# Designing a minibinder against a bacterial thiol peroxidase

The target was thiol peroxidase from Oceanobacillus iheyensis, a member of a family of enzymes that reduce peroxides.

Target sequence: MSNVTFKNDPVTLLGAEKKVGDSAPDFTVLANDLSKKHLSDYKGKVKVISVVPSIDTGVCSEQTRRFNQEATNLENVQILTISMDLPFAQKRWCAANGIDRVDTLSDHREADFGQKYGVIIEELRLLSRAVFVVDENDKITYVEYLSEVSNHPDYEAVLSHLNK

Starting binder, 79 residues: GRRRLSREEKRQLIADMSEFMAEHFDDGYTEEEYYNLFADLVRYHPGVKTLEDILNLFKRYMGDDGEDLYREMRRRYFQ

Here is the predicted structure of the unmutated complex.
Amino acid sequence: MSNVTFKNDPVTLLGAEKKVGDSAPDFTVLANDLSKKHLSDYKGKVKVISVVPSIDTGVCSEQTRRFNQEATNLENVQILTISMDLPFAQKRWCAANGIDRVDTLSDHREADFGQKYGVIIEELRLLSRAVFVVDENDKITYVEYLSEVSNHPDYEAVLSHLNK
Amino acid sequence: GRRRLSREEKRQLIADMSEFMAEHFDDGYTEEEYYNLFADLVRYHPGVKTLEDILNLFKRYMGDDGEDLYREMRRRYFQ
Repeated sequence: MSNVTFKNDPVTLLGAEKKVGDSAPDFTVLANDLSKKHLSDYKGKVKVISVVPSIDTGVCSEQTRRFNQEATNLENVQILTISMDLPFAQKRWCAANGIDRVDTLSDHREADFGQKYGVIIEELRLLSRAVFVVDENDKITYVEYLSEVSNHPDYEAVLSHLNK
Repeated sequence: GRRRLSREEKRQLIADMSEFMAEHFDDGYTEEEYYNLFADLVRYHPGVKTLEDILNLFKRYMGDDGEDLYREMRRRYFQ
């Protein structure tokens, strides 16, 4: 895996890196009510997969908040925020921040998403920061892996991509 | 204080943490649901063996709740 840092400390990413044009691997994660969710549950929608190390930190909160706000203006788009946070922490964060347009999903149990999308930080067992867009037929059309996990993703590039 | 917890001591710690969460937060989860979530976390971090290491593990995944849980479990187990 390439040279990734978290707060300027080197970290090791595990899993299979994805690129534009790949079929998006299906995955199993947990929703806030502890039900299982799969990528295939969103078939027919454009999915924005927002990957964060921890939902209640500054950049992660802004990433989720920004996408929640933008979802109001996007038809047939579902925003997913995926992290290793336990479901109850995600649920409480959503309630406290008025997040109602983004599905927050936990990869904490088997790291199935993290392994399939190449975003596991080995040293911490947290997910790195990344954004993927997956079209209605489950093909990856946009990929951003952050080389410094604490940096914001390019929100304008994602939104520009979605408005095409 | 750096004593490794036995399997039974880990189970009791997870049970105590689950009881605390169910009593102090209205997340809509049962005590058993908290237990299973905490048990998963410990299961996927097999090198985590002492009380201190387990409590620090939870702080990574729980935000502010991790600090409250940490303080209470230290009070119960270390006086």

The site centred on a hydrophobic patch formed by the target's Leu34, Met84, Leu86, Pro87 and Phe88. Around it lay the charged Asp56, Lys91, Arg92 and Arg109, and a loop carrying Leu124, Arg125 and Leu126.

Each step made substitutions in the working design, meaning the best binder up to that point. All structures and outcomes came from predicting complexes and comparing their interfaces, and none was measured.

1. Four substitutions were made in the starting binder: tyrosine 34 to valine, tyrosine 44 to aspartate, arginine 60 to tyrosine and tyrosine 61 to isoleucine. The first two positions had rested against target Phe88 and Arg109 respectively, and the last two had hydrogen-bonded to the backbone of target Leu124. The variant scored far below the start and could not be placed reliably on the target. Removing several contacts at once probably cost too much, though no single substitution could be blamed.

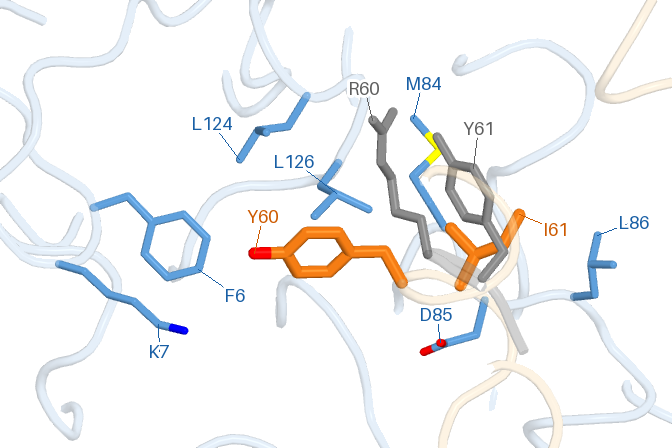
Tyrosine 61 to isoleucine and arginine 60 to tyrosine near target Met84, Leu86, Leu124 and Leu126, with old side chains in gray, new ones in orange and target residues in blue. The close-ups each come from a single predicted structure, whose polar contacts are dashed; the description keeps to bonds found in a majority of the models.

2. This step changed aspartate 27 to serine, tyrosine 29 to serine, tyrosine 44 to glutamate and methionine 62 to tryptophan. Binder Asp27, Tyr29 and Met62 had all touched target Phe88, while binder Tyr44 had lain against target Arg109 and Arg125. Computed binding went down sharply. No dependable arrangement of the complex emerged. One plausible cost was the loss of binder Tyr29, which had combined ring packing with hydrogen bonds to the target backbone.

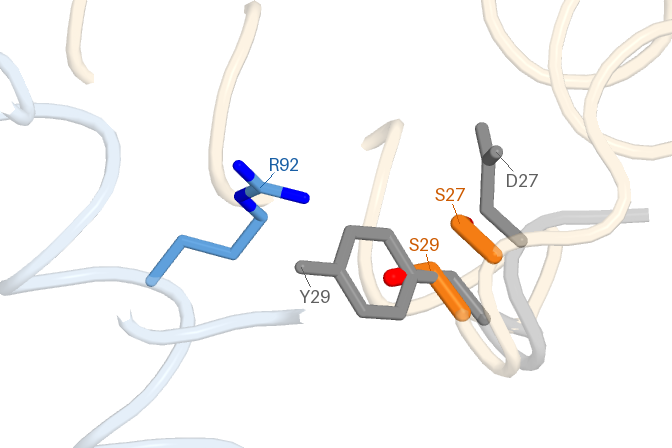
Tyrosine 29 to serine and aspartate 27 to serine with target Arg92, the old binder overlaid on the new pose.

3. Aspartate 27 to leucine was paired with glutamate 33 to aspartate. The old residues had formed a salt bridge with target Arg92 and touched target Leu34, respectively. The pair ranked about level with the working design and was not kept. Binder Leu27 lay against target Arg92 and retained a backbone hydrogen bond to target Lys91, while binder Asp33 still reached target Leu34. The salt bridge therefore appeared dispensable.

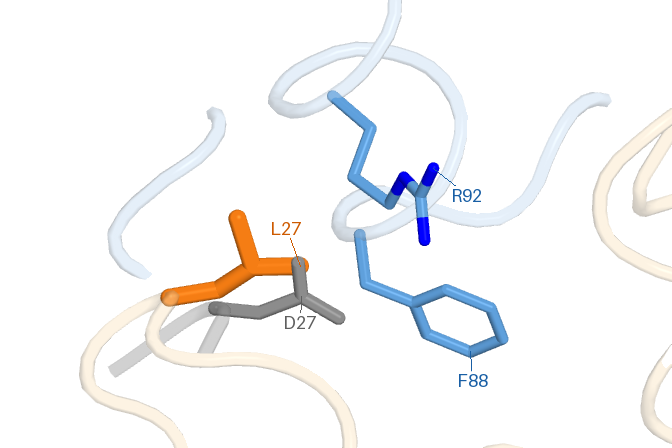
Aspartate 27 to leucine beside target Phe88 and Arg92.

4. A single substitution, aspartate 65 to glutamine, replaced the other salt-bridge partner of target Arg92. Computed binding was essentially unchanged, and the aspartate stayed. The glutamine touched target Phe88 and Arg92, and the salt bridge from binder Asp27 also vanished. The added packing may have offset the lost charge pairing.

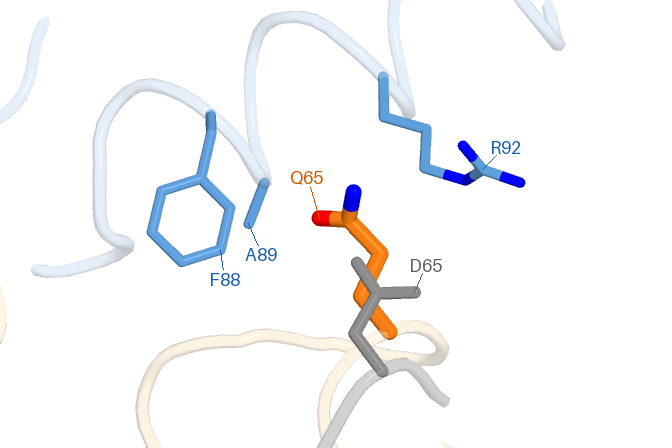
Aspartate 65 to glutamine with target Phe88, Ala89 and Arg92.

5. Next came methionine 21 to tryptophan and arginine 60 to threonine. The methionine had touched target Phe88, and the arginine had reached target Leu124 and Leu126. This variant came out behind in the prediction. The tryptophan contacted target Phe88 and Arg92, but the threonine made no lasting contact. It was probably too short to reach the loop, although the two effects were not separated.

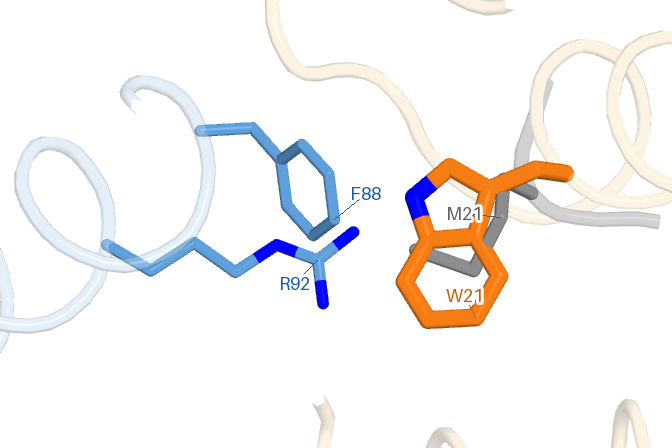
Methionine 21 to tryptophan next to target Phe88 and Arg92.

6. The substitutions were glutamate 33 to glutamine, glycine 47 to glutamate, leucine 51 to isoleucine and aspartate 64 to glutamate. Binder Glu33 had touched target Leu34 and binder Asp64 had grazed target Asp56, while the other two had no stable contact. The result ranked slightly lower. Binder Glu64 gained a backbone hydrogen bond to target Asp56 but brought two negative charges close together. That repulsion, or polar contacts lost at binder Asp27 and Tyr29, might explain the small decline.

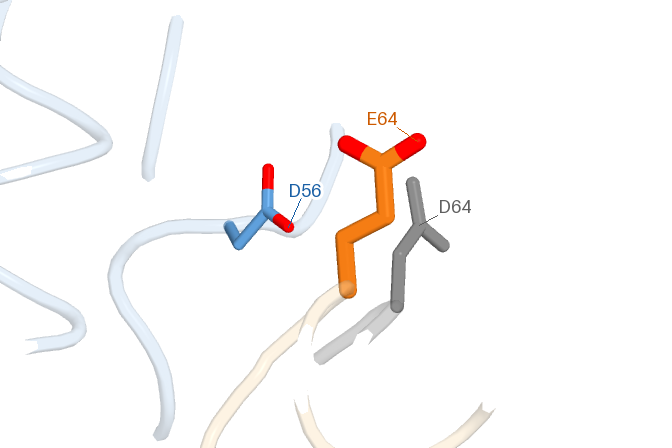
Aspartate 64 to glutamate beside target Asp56.

7. Phenylalanine 25 to tyrosine added a hydroxyl to a loop residue lying against target Arg92. The variant scored above the start and became the working design. The ring kept the same partner, so the contacts did not explain the gain. A hydroxyl may suit the polar surroundings of an arginine, from which it can accept a hydrogen bond.

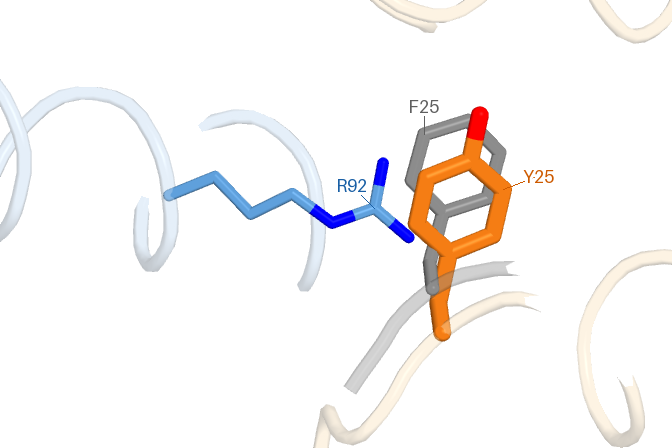
Phenylalanine 25 to tyrosine alongside target Arg92.

8. This step combined glutamate 33 to tyrosine, histidine 45 to glutamate, arginine 60 to tyrosine and aspartate 64 to lysine. In that order, the old residues had contacted target Leu34, Arg125, Leu124 and Asp56. The set was expected to reduce affinity greatly, and the binder's position became uncertain. As in step 1, losing the arginine's hydrogen bond to the target backbone was one possible cause.

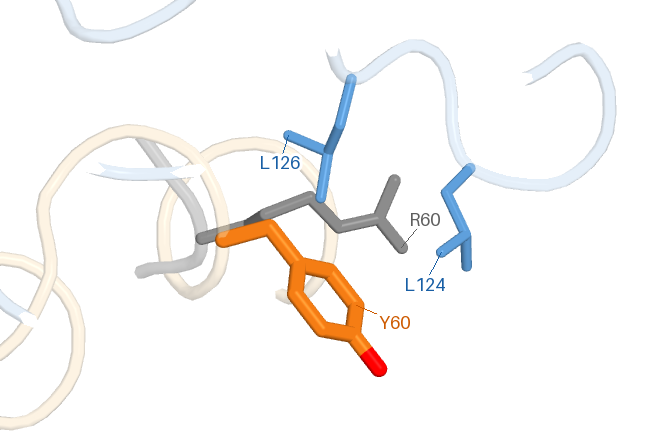
Arginine 60 to tyrosine near target Leu124 and Leu126.

9. Aspartate 27 to leucine returned, now with tyrosine 61 to histidine. The aspartate had paired with target Arg92. The tyrosine had covered target Met84 and Leu126 and hydrogen-bonded to the backbone of target Leu124 and Arg125. Computed binding went up, and both substitutions were carried forward. Binder Leu27 again lay against target Arg92, while binder His61 hydrogen-bonded to the backbone of target Met84 and kept a main-chain bond with target Leu86. The smaller polar ring may have fitted this spot better, an idea that the level result of step 3 supported but did not prove.

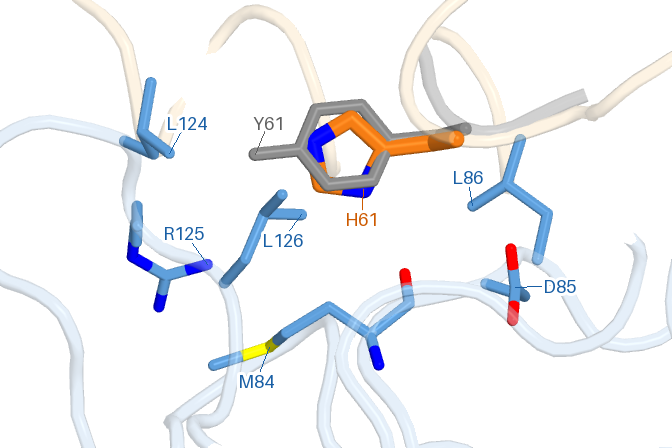
Tyrosine 61 to histidine among target Met84, Leu86, Leu124, Arg125 and Leu126.

10. Leucine 27 to tryptophan was tried with tyrosine 44 to glutamine. The leucine had contacted target Lys91 and Arg92, and the tyrosine had spanned target Arg109, Glu110 and Arg125. The variant ranked far lower. Yet the tryptophan reached target Ala95, and the glutamine hydrogen-bonded to target Arg109 and Arg125. Losses elsewhere may have outweighed these gains: binder Tyr25 left target Arg92, and binder His61 lost its hydrogen bond to target Met84.

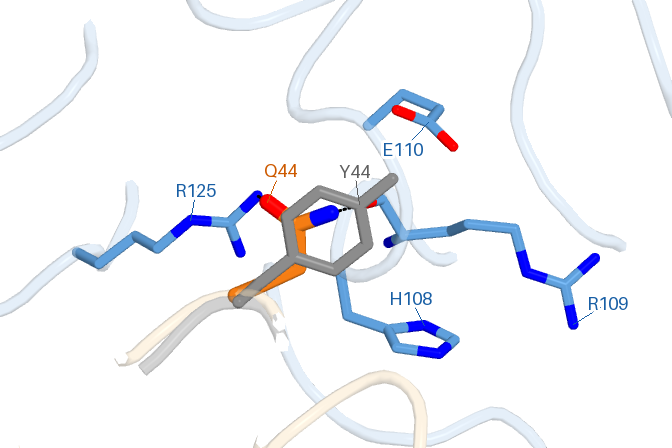
Tyrosine 44 to glutamine with target His108, Arg109, Glu110 and Arg125.

11. The binder received leucine 37 to serine, aspartate 40 to tryptophan, histidine 61 to methionine and glycine 63 to arginine. The leucine had sat on the hydrophobic patch, the aspartate had paired with target Arg109, the histidine had bonded to target Met84, and the glycine had brushed target Asp56. This combination came out far behind in the prediction. Binder Arg63 spread across target Ile55, Asp56, Ala89 and Trp93, but that apparently did not repay the thinner central packing, the lost salt bridge and the histidine's missing hydrogen bonds.

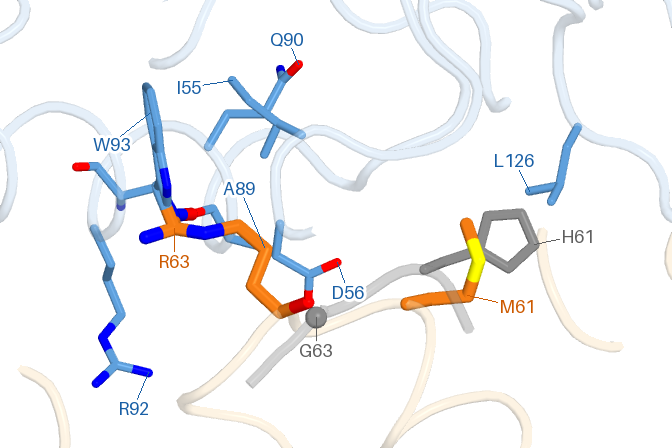
Glycine 63 to arginine and histidine 61 to methionine near target Ile55, Asp56, Ala89, Trp93 and Leu126.

12. Tyrosine 25 to phenylalanine accompanied leucine 37 to tyrosine, tyrosine 44 to phenylalanine and aspartate 64 to proline. The old residues' target partners had included Arg92, Leu34, Arg125 and Asp56, respectively. The variant scored below the working design. The first three of those contacts disappeared, and the proline, which has no backbone amide hydrogen, made no hydrogen bond to target Asp56. Binder Tyr37 reached target Leu30 and Leu86 instead. Undoing step 7 probably contributed to the decline.

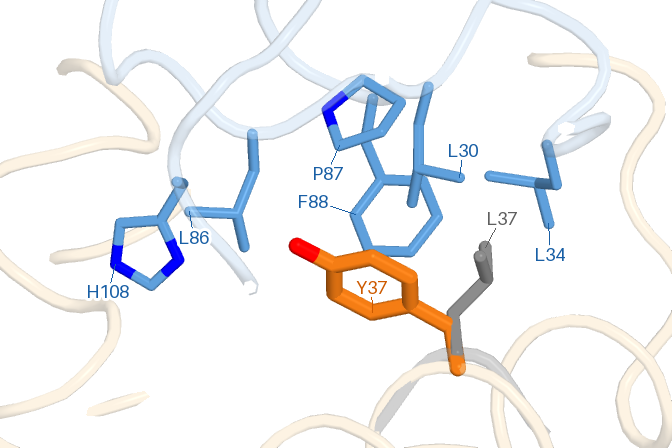
Leucine 37 to tyrosine among target Leu30, Leu34, Leu86, Pro87 and Phe88, the old binder overlaid on the new pose.

13. Two rings were replaced, by tyrosine 44 to asparagine and histidine 61 to leucine. The tyrosine had touched target Arg109, Glu110 and Arg125, and the histidine had contacted target Met84 and Leu86. Computed binding fell steeply, leaving no trustworthy model of the complex. Leucine, like isoleucine and methionine before it, could offer no comparable side-chain hydrogen bond at position 61. That was a possible common cause, though none was tested alone.

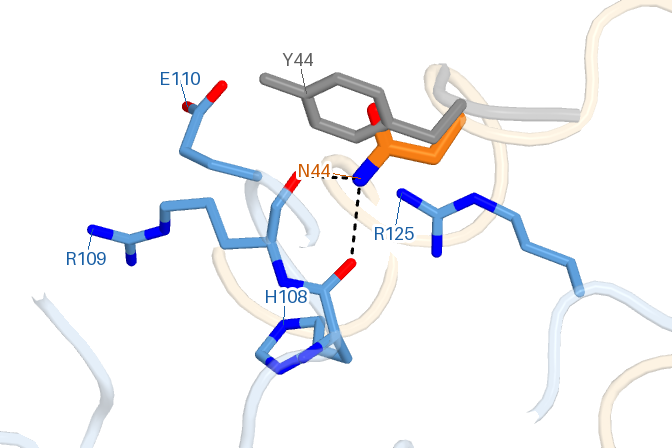
Tyrosine 44 to asparagine near target His108, Arg109, Glu110 and Arg125.

14. This step made leucine 37 to isoleucine, aspartate 64 to glutamate, aspartate 68 to glutamate and phenylalanine 78 to glycine. Binder Leu37 had touched target Leu34, Pro87 and Phe88, and binder Asp64 had made a backbone hydrogen bond to target Asp56 with their charges close. The other two had no persistent contact. The variant ranked higher, and all four substitutions were kept. The isoleucine traded target Pro87 for Leu86 and His108, and binder Phe58, His61 and Met62 also settled against target Leu86. Binder Glu64 kept the hydrogen bond without the close approach of charges. Since that glutamate had not avoided repulsion in step 6, any benefit probably depended on the surrounding packing.

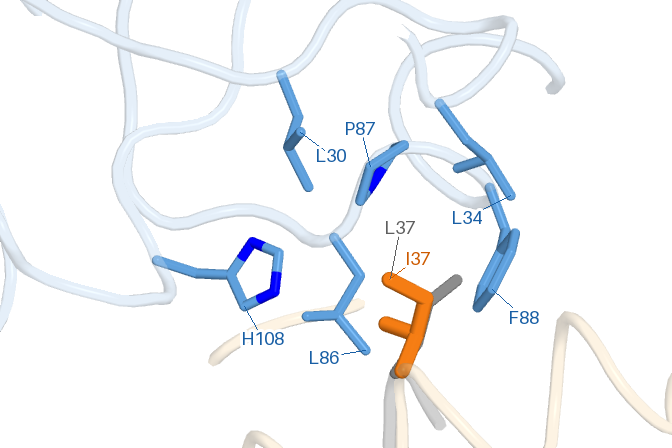
Leucine 37 to isoleucine among target Leu34, Leu86, Pro87, Phe88 and His108.

15. Phenylalanine 58 to leucine was combined with glutamate 64 to aspartate, at positions that had contacted target Leu86 and Asp56 respectively. The prediction was roughly a tie, so the working design stood. The leucine lost touch with the target, and the aspartate again sat near the charge of target Asp56. Renewed packing of binder Met21 and Met62 against target Phe88 may have compensated.

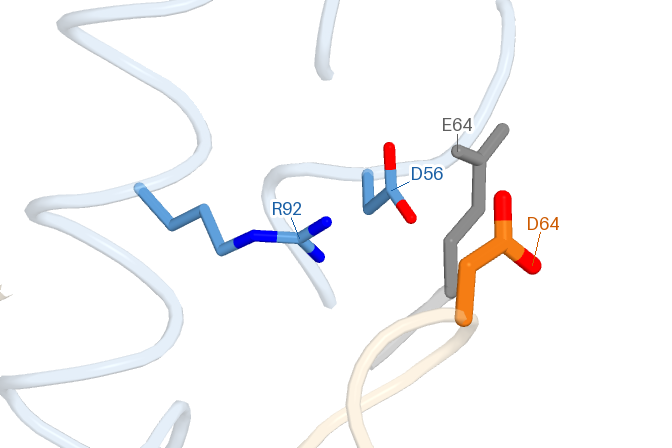
Glutamate 64 to aspartate with target Asp56 and Arg92.

16. Neighbouring residues changed together, tyrosine 44 to glycine and histidine 45 to asparagine. The tyrosine had lain against target Arg109 and Glu110, and the histidine against target Arg125. The pair came out slightly ahead in the prediction and was adopted. The glycine made a backbone hydrogen bond to target Arg125, which the asparagine only skimmed. Binder Met21 and Met62 regained target Phe88, and binder Ile37 reached target Pro87. Smaller size alone seemed an unlikely reason, since other small residues at position 44 had appeared in much poorer variants, albeit with different accompanying substitutions.

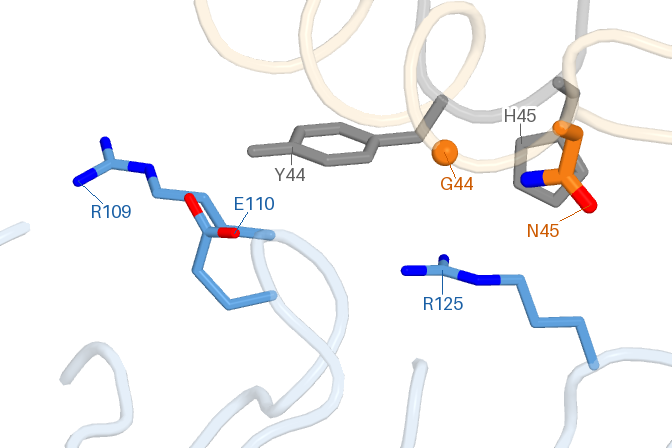
Tyrosine 44 to glycine and histidine 45 to asparagine beside target Arg109, Glu110 and Arg125.

17. Arginine 60 to tryptophan was made alone. The arginine had lain along target Leu124 and Leu126 and hydrogen-bonded to the backbone of the former. The substitution was expected to reduce affinity by a large margin. Tryptophan kept only the contact with target Leu126, and binder His61 lost its hydrogen bond to target Met84. This loop seemed to need a long, flexible hydrogen-bond donor, consistent with the earlier tyrosine and threonine variants.

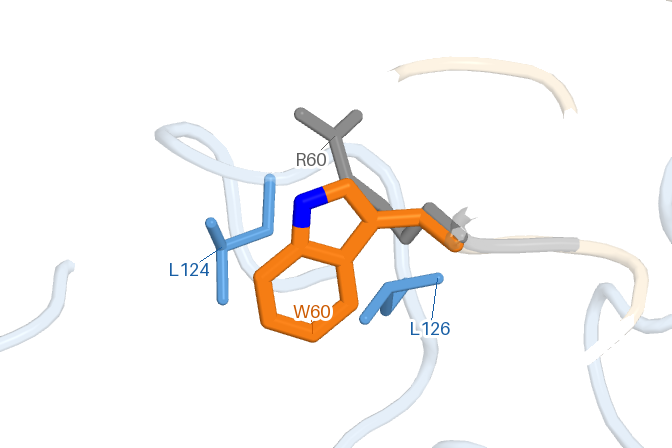
Arginine 60 to tryptophan next to target Leu124 and Leu126.

The best design overall came from step 16 and ranked far higher than the start. Its new residues were Tyr25, Leu27, Ile37, Gly44, Asn45, His61, Glu64, Glu68 and Gly78, and its interface was predicted with confidence.

Final binder: GRRRLSREEKRQLIADMSEFMAEHYDLGYTEEEYYNIFADLVRGNPGVKTLEDILNLFKRHMGEDGEELYREMRRRYGQ

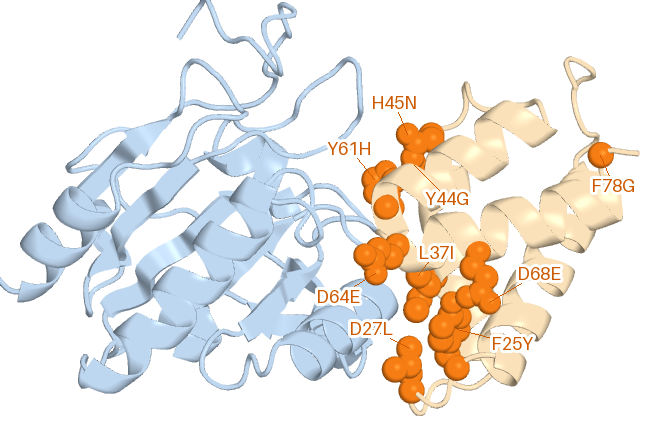
The whole final complex, with the target in pale blue, the binder in pale orange and side chains that differ from the start as orange spheres.

For this target, the predictions favored hydrophobic cover over the patch around Leu34, Leu86 and Phe88. The binder supplied it through Met21, Tyr29, Tyr34, Ile37, Phe38, Leu41 and Met62. At position 37, leucine or isoleucine featured in the leading designs, whereas serine and tyrosine appeared only in poorer combinations.

Around that core, they favored side chains that hydrogen-bond to the target's backbone: binder Tyr29 to target Asn32, binder Arg60 to target Leu124 and binder His61 to target Met84. The clearest evidence, from single substitutions, supported arginine at 60 and tyrosine at 25, which hydrogen-bonded to target Arg92 in the final model. Binder Asp40 and Asp65 paired with target Arg109 and Arg92 respectively, although glutamine served about equally at 65. Binder positions 27, 44 and 64 added hydrogen bonds through their own backbone.

The predictions argued against replacing binder Arg60 and, less firmly, against a nonpolar side chain at 61 or an acidic one at 44. They also discouraged bulky additions that gain contacts at the edge of the site while established ones are lost.